Engineer: The site on this bacterial ClpX-type ZB domain-containing protein is largely helical and crowded with carboxylates, with a few nonpolar side chains among them. How can an antibody cover such a surface when charged groups are so costly to take out of water?

The target sequence is: MKSREEVVEEMQKVVAQMKIDDINDNPDSENEYFQCDACGQDACLAGSIQYGHYRLCNDCVLLAEVGFELKQLNNIEELIDKMEDKRLEADCEFLRRQESSQKN

The starting antibody Fv is: VH: QITLKESGPTLVKPTQTLTLTCTFSGFSETIANASISWIRQPPGKALEWLALILSSDAVLNNPSLKSRLTVTKDTSKNQVVLTMTNMDPVDTATYYCARRGAKGRFDYWGQGTLVTVSS VL: DIQMTQSPSSLSTSVGDRVTITCRASQGINNYLAWYQQKPGKAPKLLIYEASYLQSGVASRFSGSGSGTDFTFTISSLQPEDVATYFCQQGYSFPLTFGQGTKLEIK

Here is the predicted structure of the unmutated complex.
Amino acid sequence: MKSREEVVEEMQKVVAQMKIDDINDNPDSENEYFQCDACGQDACLAGSIQYGHYRLCNDCVLLAEVGFELKQLNNIEELIDKMEDKRLEADCEFLRRQESSQKN
Amino acid sequence: QITLKESGPTLVKPTQTLTLTCTFSGFSETIANASISWIRQPPGKALEWLALILSSDAVLNNPSLKSRLTVTKDTSKNQVVLTMTNMDPVDTATYYCARRGAKGRFDYWGQGTLVTVSS
Amino acid sequence: DIQMTQSPSSLSTSVGDRVTITCRASQGINNYLAWYQQKPGKAPKLLIYEASYLQSGVASRFSGSGSGTDFTFTISSLQPEDVATYFCQQGYSFPLTFGQGTKLEIK
């Protein structure tokens, strides 16, 4: 059974090579941009994958593929939901800390 | 398959505190990983979003009701609890809990519970 | 707060007709728009999310379009079981808000 670390290391190599292959096949893919459906950042098409109607940038593809391999994700929507929740949690925590500082 | 069910009193007197419980059940999912919202609908009127509790237990409340609302999560019972203070007849509504999905959609809803606030 | 304005407020039409309902947001909401169906005594049911994507298990006669502030919901051929109230909802900015609904009836 592969460890988490072995899965991550192996997947990093595969996903990184996929981006290189995309650029070699279509150099324009490095200069065409889209907004990643998981992280919300602008990213190039190279190394991106479409899961249903969602398109994920190369970095988020790594997160998805590791999550699927480790059986931590059943579908891509779980990753998208988790990443959105984390952004909202950070915003809530930031505001809470500001309120606490003002009272003190 | 996710199922949500609201429970609590159906009749409340003005000034009393309402406590509603949303019980979450599902084959492969627990409330610890879900974002749950409370939403109400007065008879014949539009839905009104009340609050959202995230997987981390962070809470966002509708500003118009902020001082009256408390939302907590009990992971051991797979429940989310809404407490709403100082009830008034205008608060008469069907109260729903719903699971929030990405980009703010509500993909699973409880059946709702009608709460009547009357003297 | 982002106000969601639906049009029309009620609609009566015949089985087989094309139905169009519009929703306008008071500020840009990108594609953070959902459409719900609600039958009397029942919870809302999600039909369309992200303005244009069909929820799993929902009939293909339902569709949505739009981005930014102007959104359209369409039933391509009205069926008897589609008698309901339809709501749009924005998921972009807190507080989350709903349209007042469109009551759809059959002549």

Analyst: We can weigh each replacement against the running best. Every structure and effect here is a computed prediction, with nothing measured. H: and L: mark the antibody's heavy and light chains, and target residues have no prefix. Numbering is sequential along each chain.

Engineer: What does H:R100N, in CDR-H3, do?

Analyst: It is predicted to bind worse, so the start remains the running best. Neither version has a reliable pose, though losing a positive charge plausibly hurts against an acidic target.

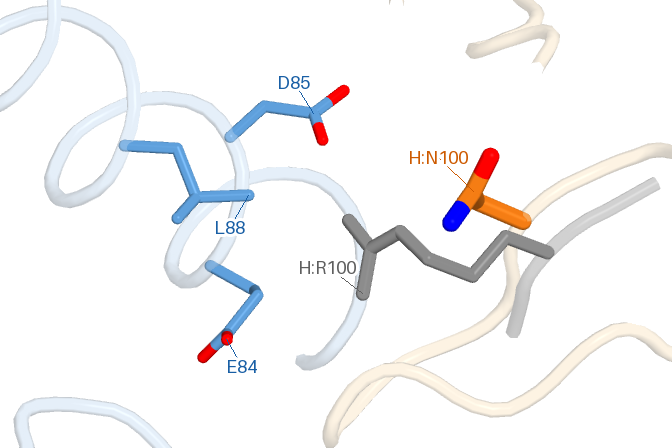
H:R100N, with the old side chain gray, the new one orange, and target E84, D85 and L88 blue. Here and below, any dashes link polar atoms that lie close in one sampled model; a bond that most other predictions lack is treated as absent in the text.

Engineer: And L:Y53F, in CDR-L2?

Analyst: Computed binding stays about level, and tyrosine is retained. The ring loses its hydroxyl, but the antibody's placement is too uncertain either way to assign contacts.

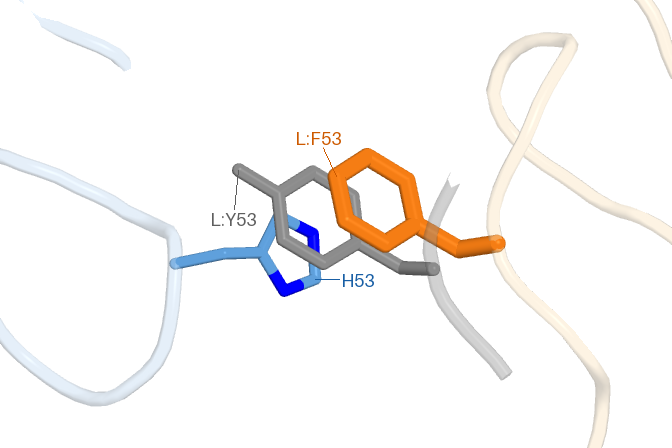
L:Y53F beside target H53.

Engineer: What about L:E50F, in the same loop?

Analyst: The prediction hardly moves, so glutamate stays. There is no dependable pose beforehand, and the phenylalanine that replaces the charge finds no consistent partner on the target.

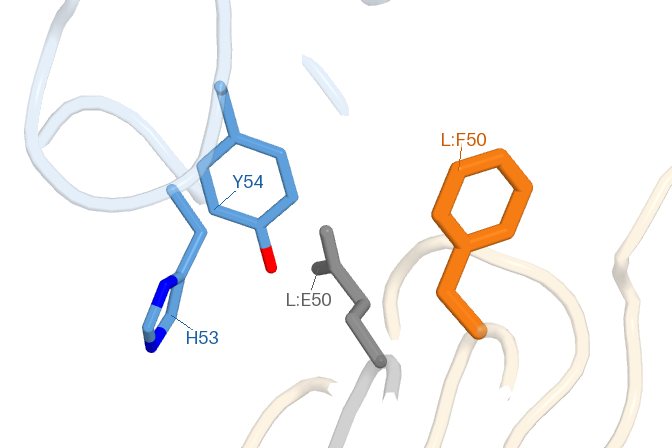
L:E50F with target H53 and Y54.

Engineer: How does H:A102P, in CDR-H3, fare?

Analyst: Computed binding goes up, making this candidate the running best. A well-defined pose now appears, with proline resting against target E77, I80 and D81. Its ring restricts the backbone, which may hold the loop in a shape that fits the helix.

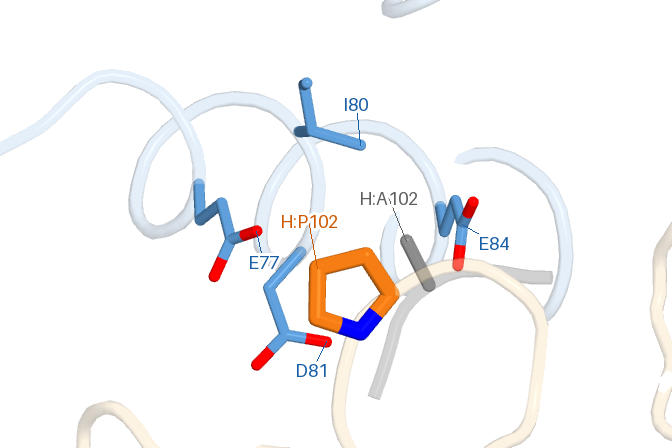
H:A102P with target E77, I80, D81 and E84.

Engineer: What follows from H:A58F, in CDR-H2?

Analyst: This candidate is predicted to bind better and is carried forward. Alanine meets only target E89, while phenylalanine also reaches C92. The larger ring probably helps by covering more of the helix, including that fairly nonpolar cysteine.

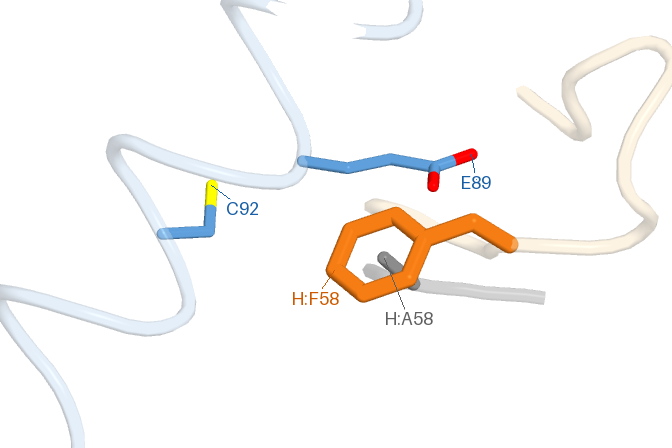
H:A58F with target E89 and C92.

Engineer: And H:P102Q, back in CDR-H3?

Analyst: Computed binding goes down sharply, so proline stays. Its fit against target E77, I80 and D81 gives way to an uncertain pose. Neither small alanine nor longer, polar glutamine settles the complex, which suggests that proline's shape or rigidity matters.

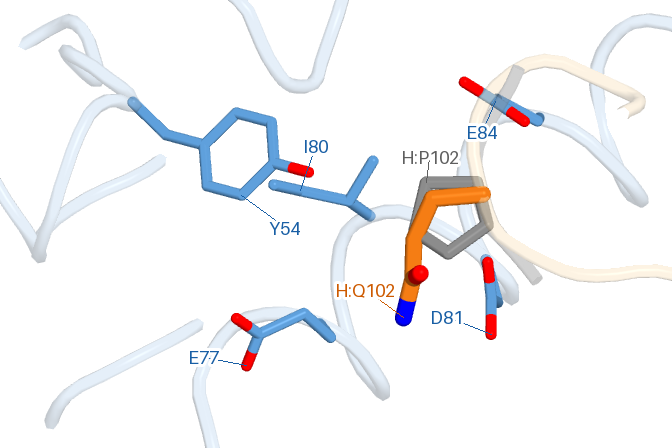
H:P102Q with target Y54, E77, I80, D81 and E84.

Engineer: What about its neighbour, with H:G101Y?

Analyst: It is predicted to bind about as well, and the running best keeps glycine. Glycine only grazes target D81, whereas tyrosine lies against E77. There seems to be room for a ring, but no net reward.

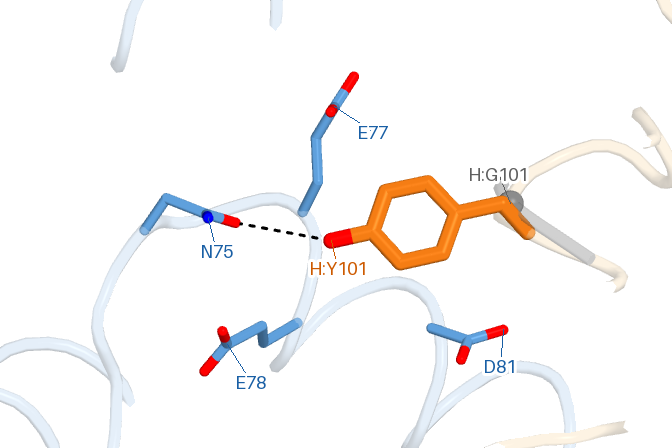
H:G101Y with target N75, E77, E78 and D81.

Engineer: How does H:L54F, in CDR-H2, compare?

Analyst: It is predicted to bind far worse and is set aside. Leucine nestles against target D85, L88 and E89, but with phenylalanine the antibody has no reliable placement. Both are hydrophobic, so the likely trouble is a broad, rigid ring in a space suited to a smaller, branched side chain.

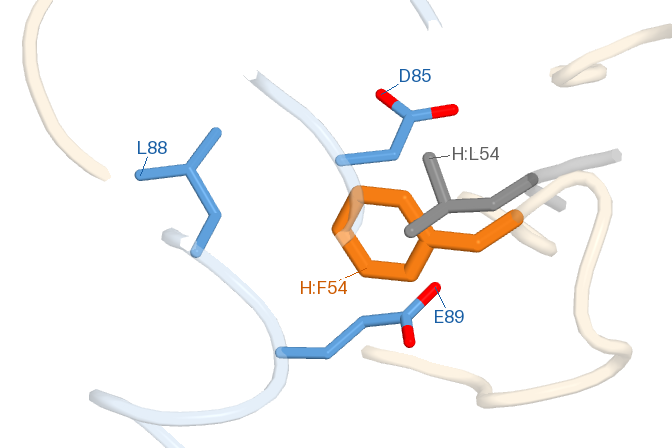
H:L54F with target D85, L88 and E89.

Engineer: What does L:E50Y do in CDR-L2?

Analyst: Computed binding is essentially unchanged, so glutamate remains. In the running best it hydrogen-bonds to target H53 and Y54 and leans on Y54, while tyrosine merely brushes Q35 and D37.

Elsewhere, H:K103 gains contact with D37, L:Y32 a hydrogen bond to E84, and L:Y53 a hydrogen bond to the H53 backbone. Meanwhile H:R100 loses its salt bridge with E84, and L:Y49 leaves H53. These gains and losses may cancel.

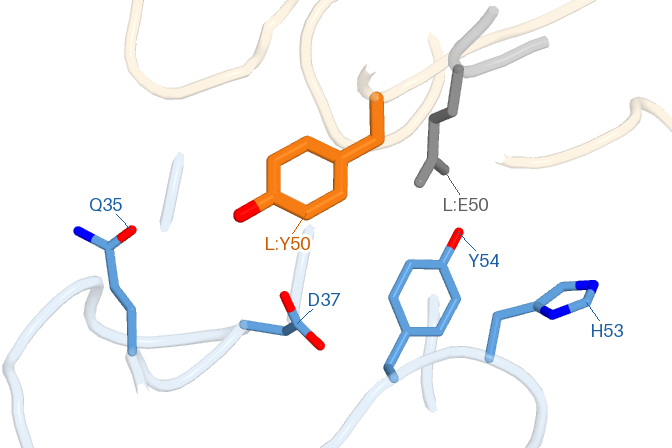
L:E50Y with target Q35, D37, H53 and Y54.

Engineer: And H:K103R, in CDR-H3?

Analyst: Computed binding goes up, giving a new running best. The lysine hydrogen-bonds to target E84 through its own backbone. Arginine keeps that bond, adds salt bridges with D37 and E84, and hydrogen-bonds to the D37 backbone. Its broad guanidinium group thus links a target loop to the helix, which apparently outweighs H:R100 losing its bridge with E84.

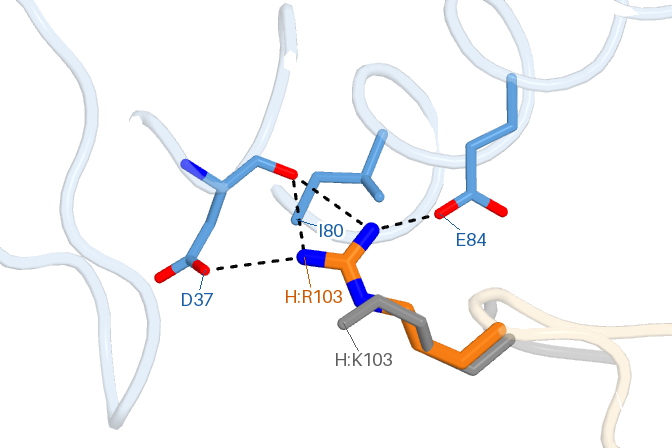
H:K103R with target D37, I80 and E84.

Engineer: What happens with H:L60Y, in CDR-H2?

Analyst: The candidate is predicted to bind worse, so leucine stays. Leucine touches target L88 and C92, but tyrosine keeps only C92. H:R100 regains its salt bridge with E84, yet the lost hydrophobic contact with L88 seems to matter more.

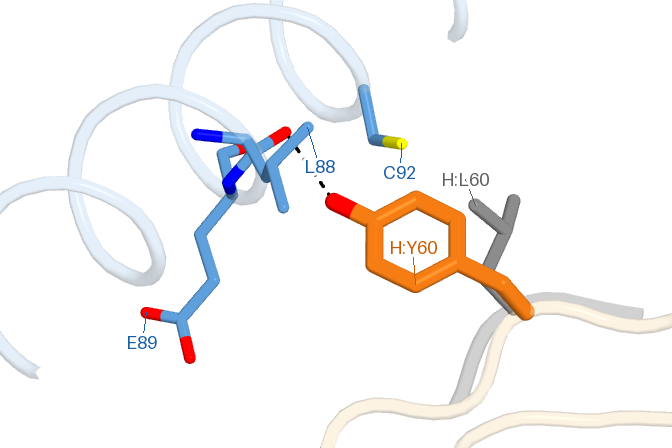
H:L60Y with target L88, E89 and C92.

Engineer: How about H:R100K, in CDR-H3?

Analyst: It is predicted to bind better and becomes the running best. Arginine here forms a salt bridge with target D85, whereas lysine pairs with both D81 and D85, although H:P102 slips off I80. The charge is the same, so lysine's compact tip may simply sit better between carboxylates a helical turn apart.

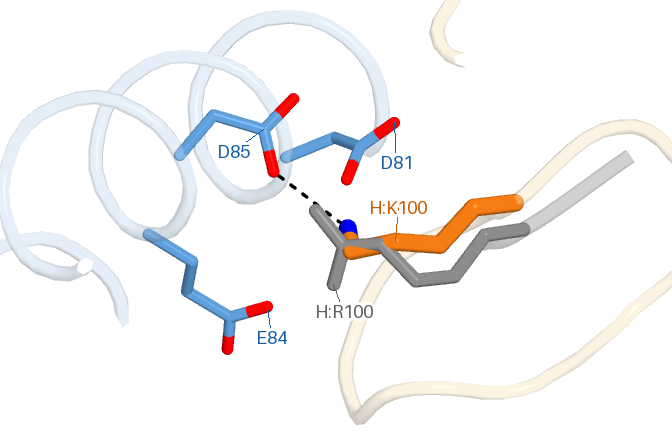
H:R100K with target D81, E84 and D85.

Engineer: What comes of L:F94Y, in CDR-L3?

Analyst: Computed binding holds steady, and phenylalanine is kept. Either ring rests on target L88, and the added hydroxyl picks up no new partner.

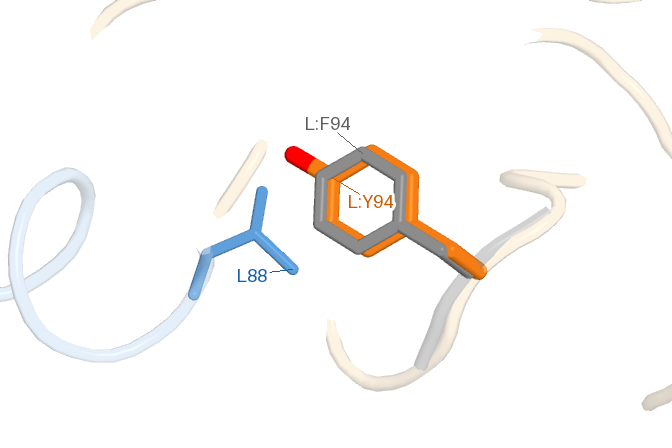
L:F94Y beside target L88.

Engineer: And H:R103G, in CDR-H3?

Analyst: Computed binding goes down, so arginine remains. Glycine preserves the backbone hydrogen bond to target E84, but forfeits the salt bridges with D37 and E84 and the bond to the D37 backbone. H:E29 also ends up near target E78, where like charges may repel. The backbone bond alone appears insufficient to match arginine.

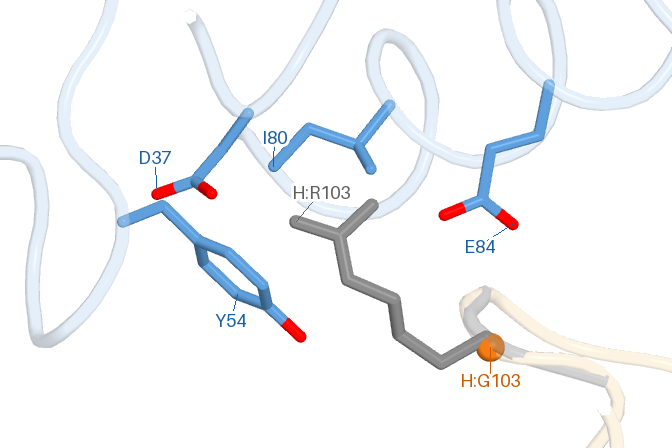
H:R103G with target D37, Y54, I80 and E84.

Engineer: Where does H:V59E, in CDR-H2, rank?

Analyst: It is predicted to bind much the same and is not adopted. Valine has no consistent target contact, and glutamate only skims R96, which H:F58 now lies against too. The opposite charges probably meet too loosely to help.

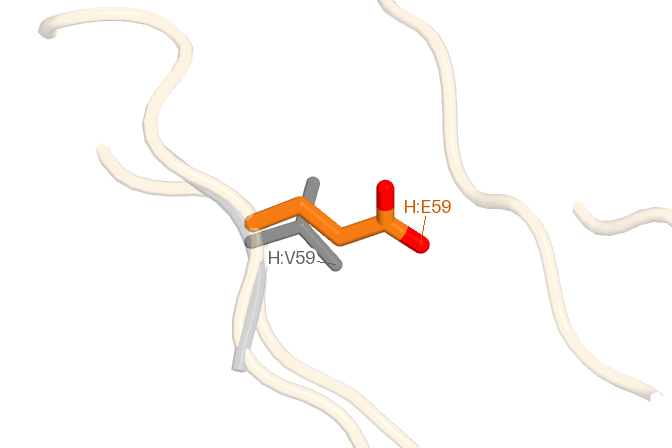
H:V59E, with no target residue close enough to be drawn.

Engineer: What is the effect of H:K100A, in CDR-H3?

Analyst: Alanine is predicted to bind worse, leaving lysine in place. The salt bridges with target D81 and D85 shrink to a faint touch on D81, and H:P102 returning to I80 does not compensate. Together with the asparagine result, this points to a need for positive charge here.

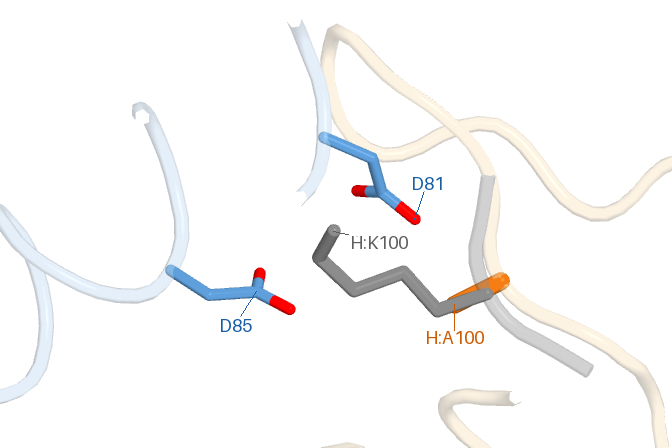
H:K100A with target D81 and D85.

Engineer: And H:T30S, in CDR-H1?

Analyst: There is no real change in computed binding, so threonine stays. Neither residue holds a contact with the target, which may be why removing a methyl group matters so little.

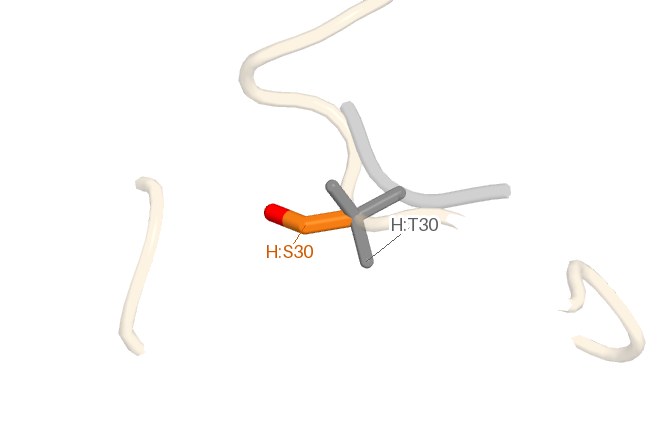
H:T30S, with no target residue near enough to show.

Engineer: Which candidate ranks best overall?

Analyst: The one combining H:A58F, H:R100K, H:A102P and H:K103R. It is predicted to bind far better than the start, with a confidently modelled interface.

Its sequence is: VH: QITLKESGPTLVKPTQTLTLTCTFSGFSETIANASISWIRQPPGKALEWLALILSSDFVLNNPSLKSRLTVTKDTSKNQVVLTMTNMDPVDTATYYCARKGPRGRFDYWGQGTLVTVSS VL: DIQMTQSPSSLSTSVGDRVTITCRASQGINNYLAWYQQKPGKAPKLLIYEASYLQSGVASRFSGSGSGTDFTFTISSLQPEDVATYFCQQGYSFPLTFGQGTKLEIK

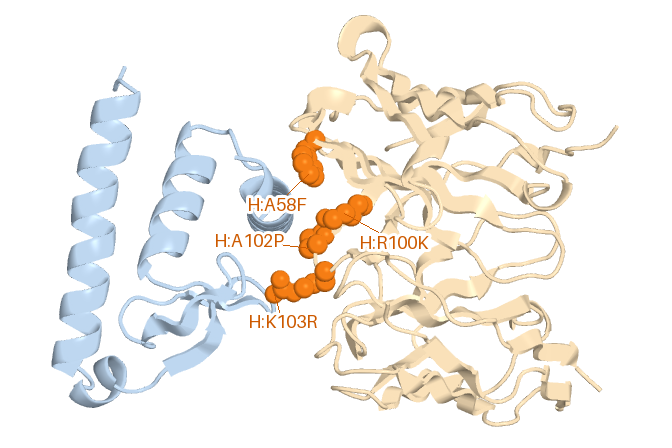
The whole final complex, with the target pale blue, the binder pale orange, and side chains that differ from the start as orange spheres.

Engineer: So what does this target want from a binder?

Analyst: The predictions favor positive charges shaped to their particular acidic partners: lysine at H:100 for target D81 and D85, and arginine at H:103 for D37 and E84. Between them, H:P102 lies on E77 and D81 and probably steadies the loop.

Further along the helix, they favor nonpolar side chains of the appropriate size: H:L54 against D85, H:F58 over E89 and C92, and H:L60 on L88 and C92. Around these, H:S35 and H:S56 hydrogen-bond to D85 and E89 respectively, though no replacement tests them. L:F94 covers L88, L:Y49 and L:Y53 meet target H53, and L:E50 bonds to H53 and Y54, but the light-chain replacements tried make little difference.

The predictions argue against removing the charge at H:100 or H:103, giving up proline at H:102, or putting aromatic rings in place of the leucines at H:54 and H:60.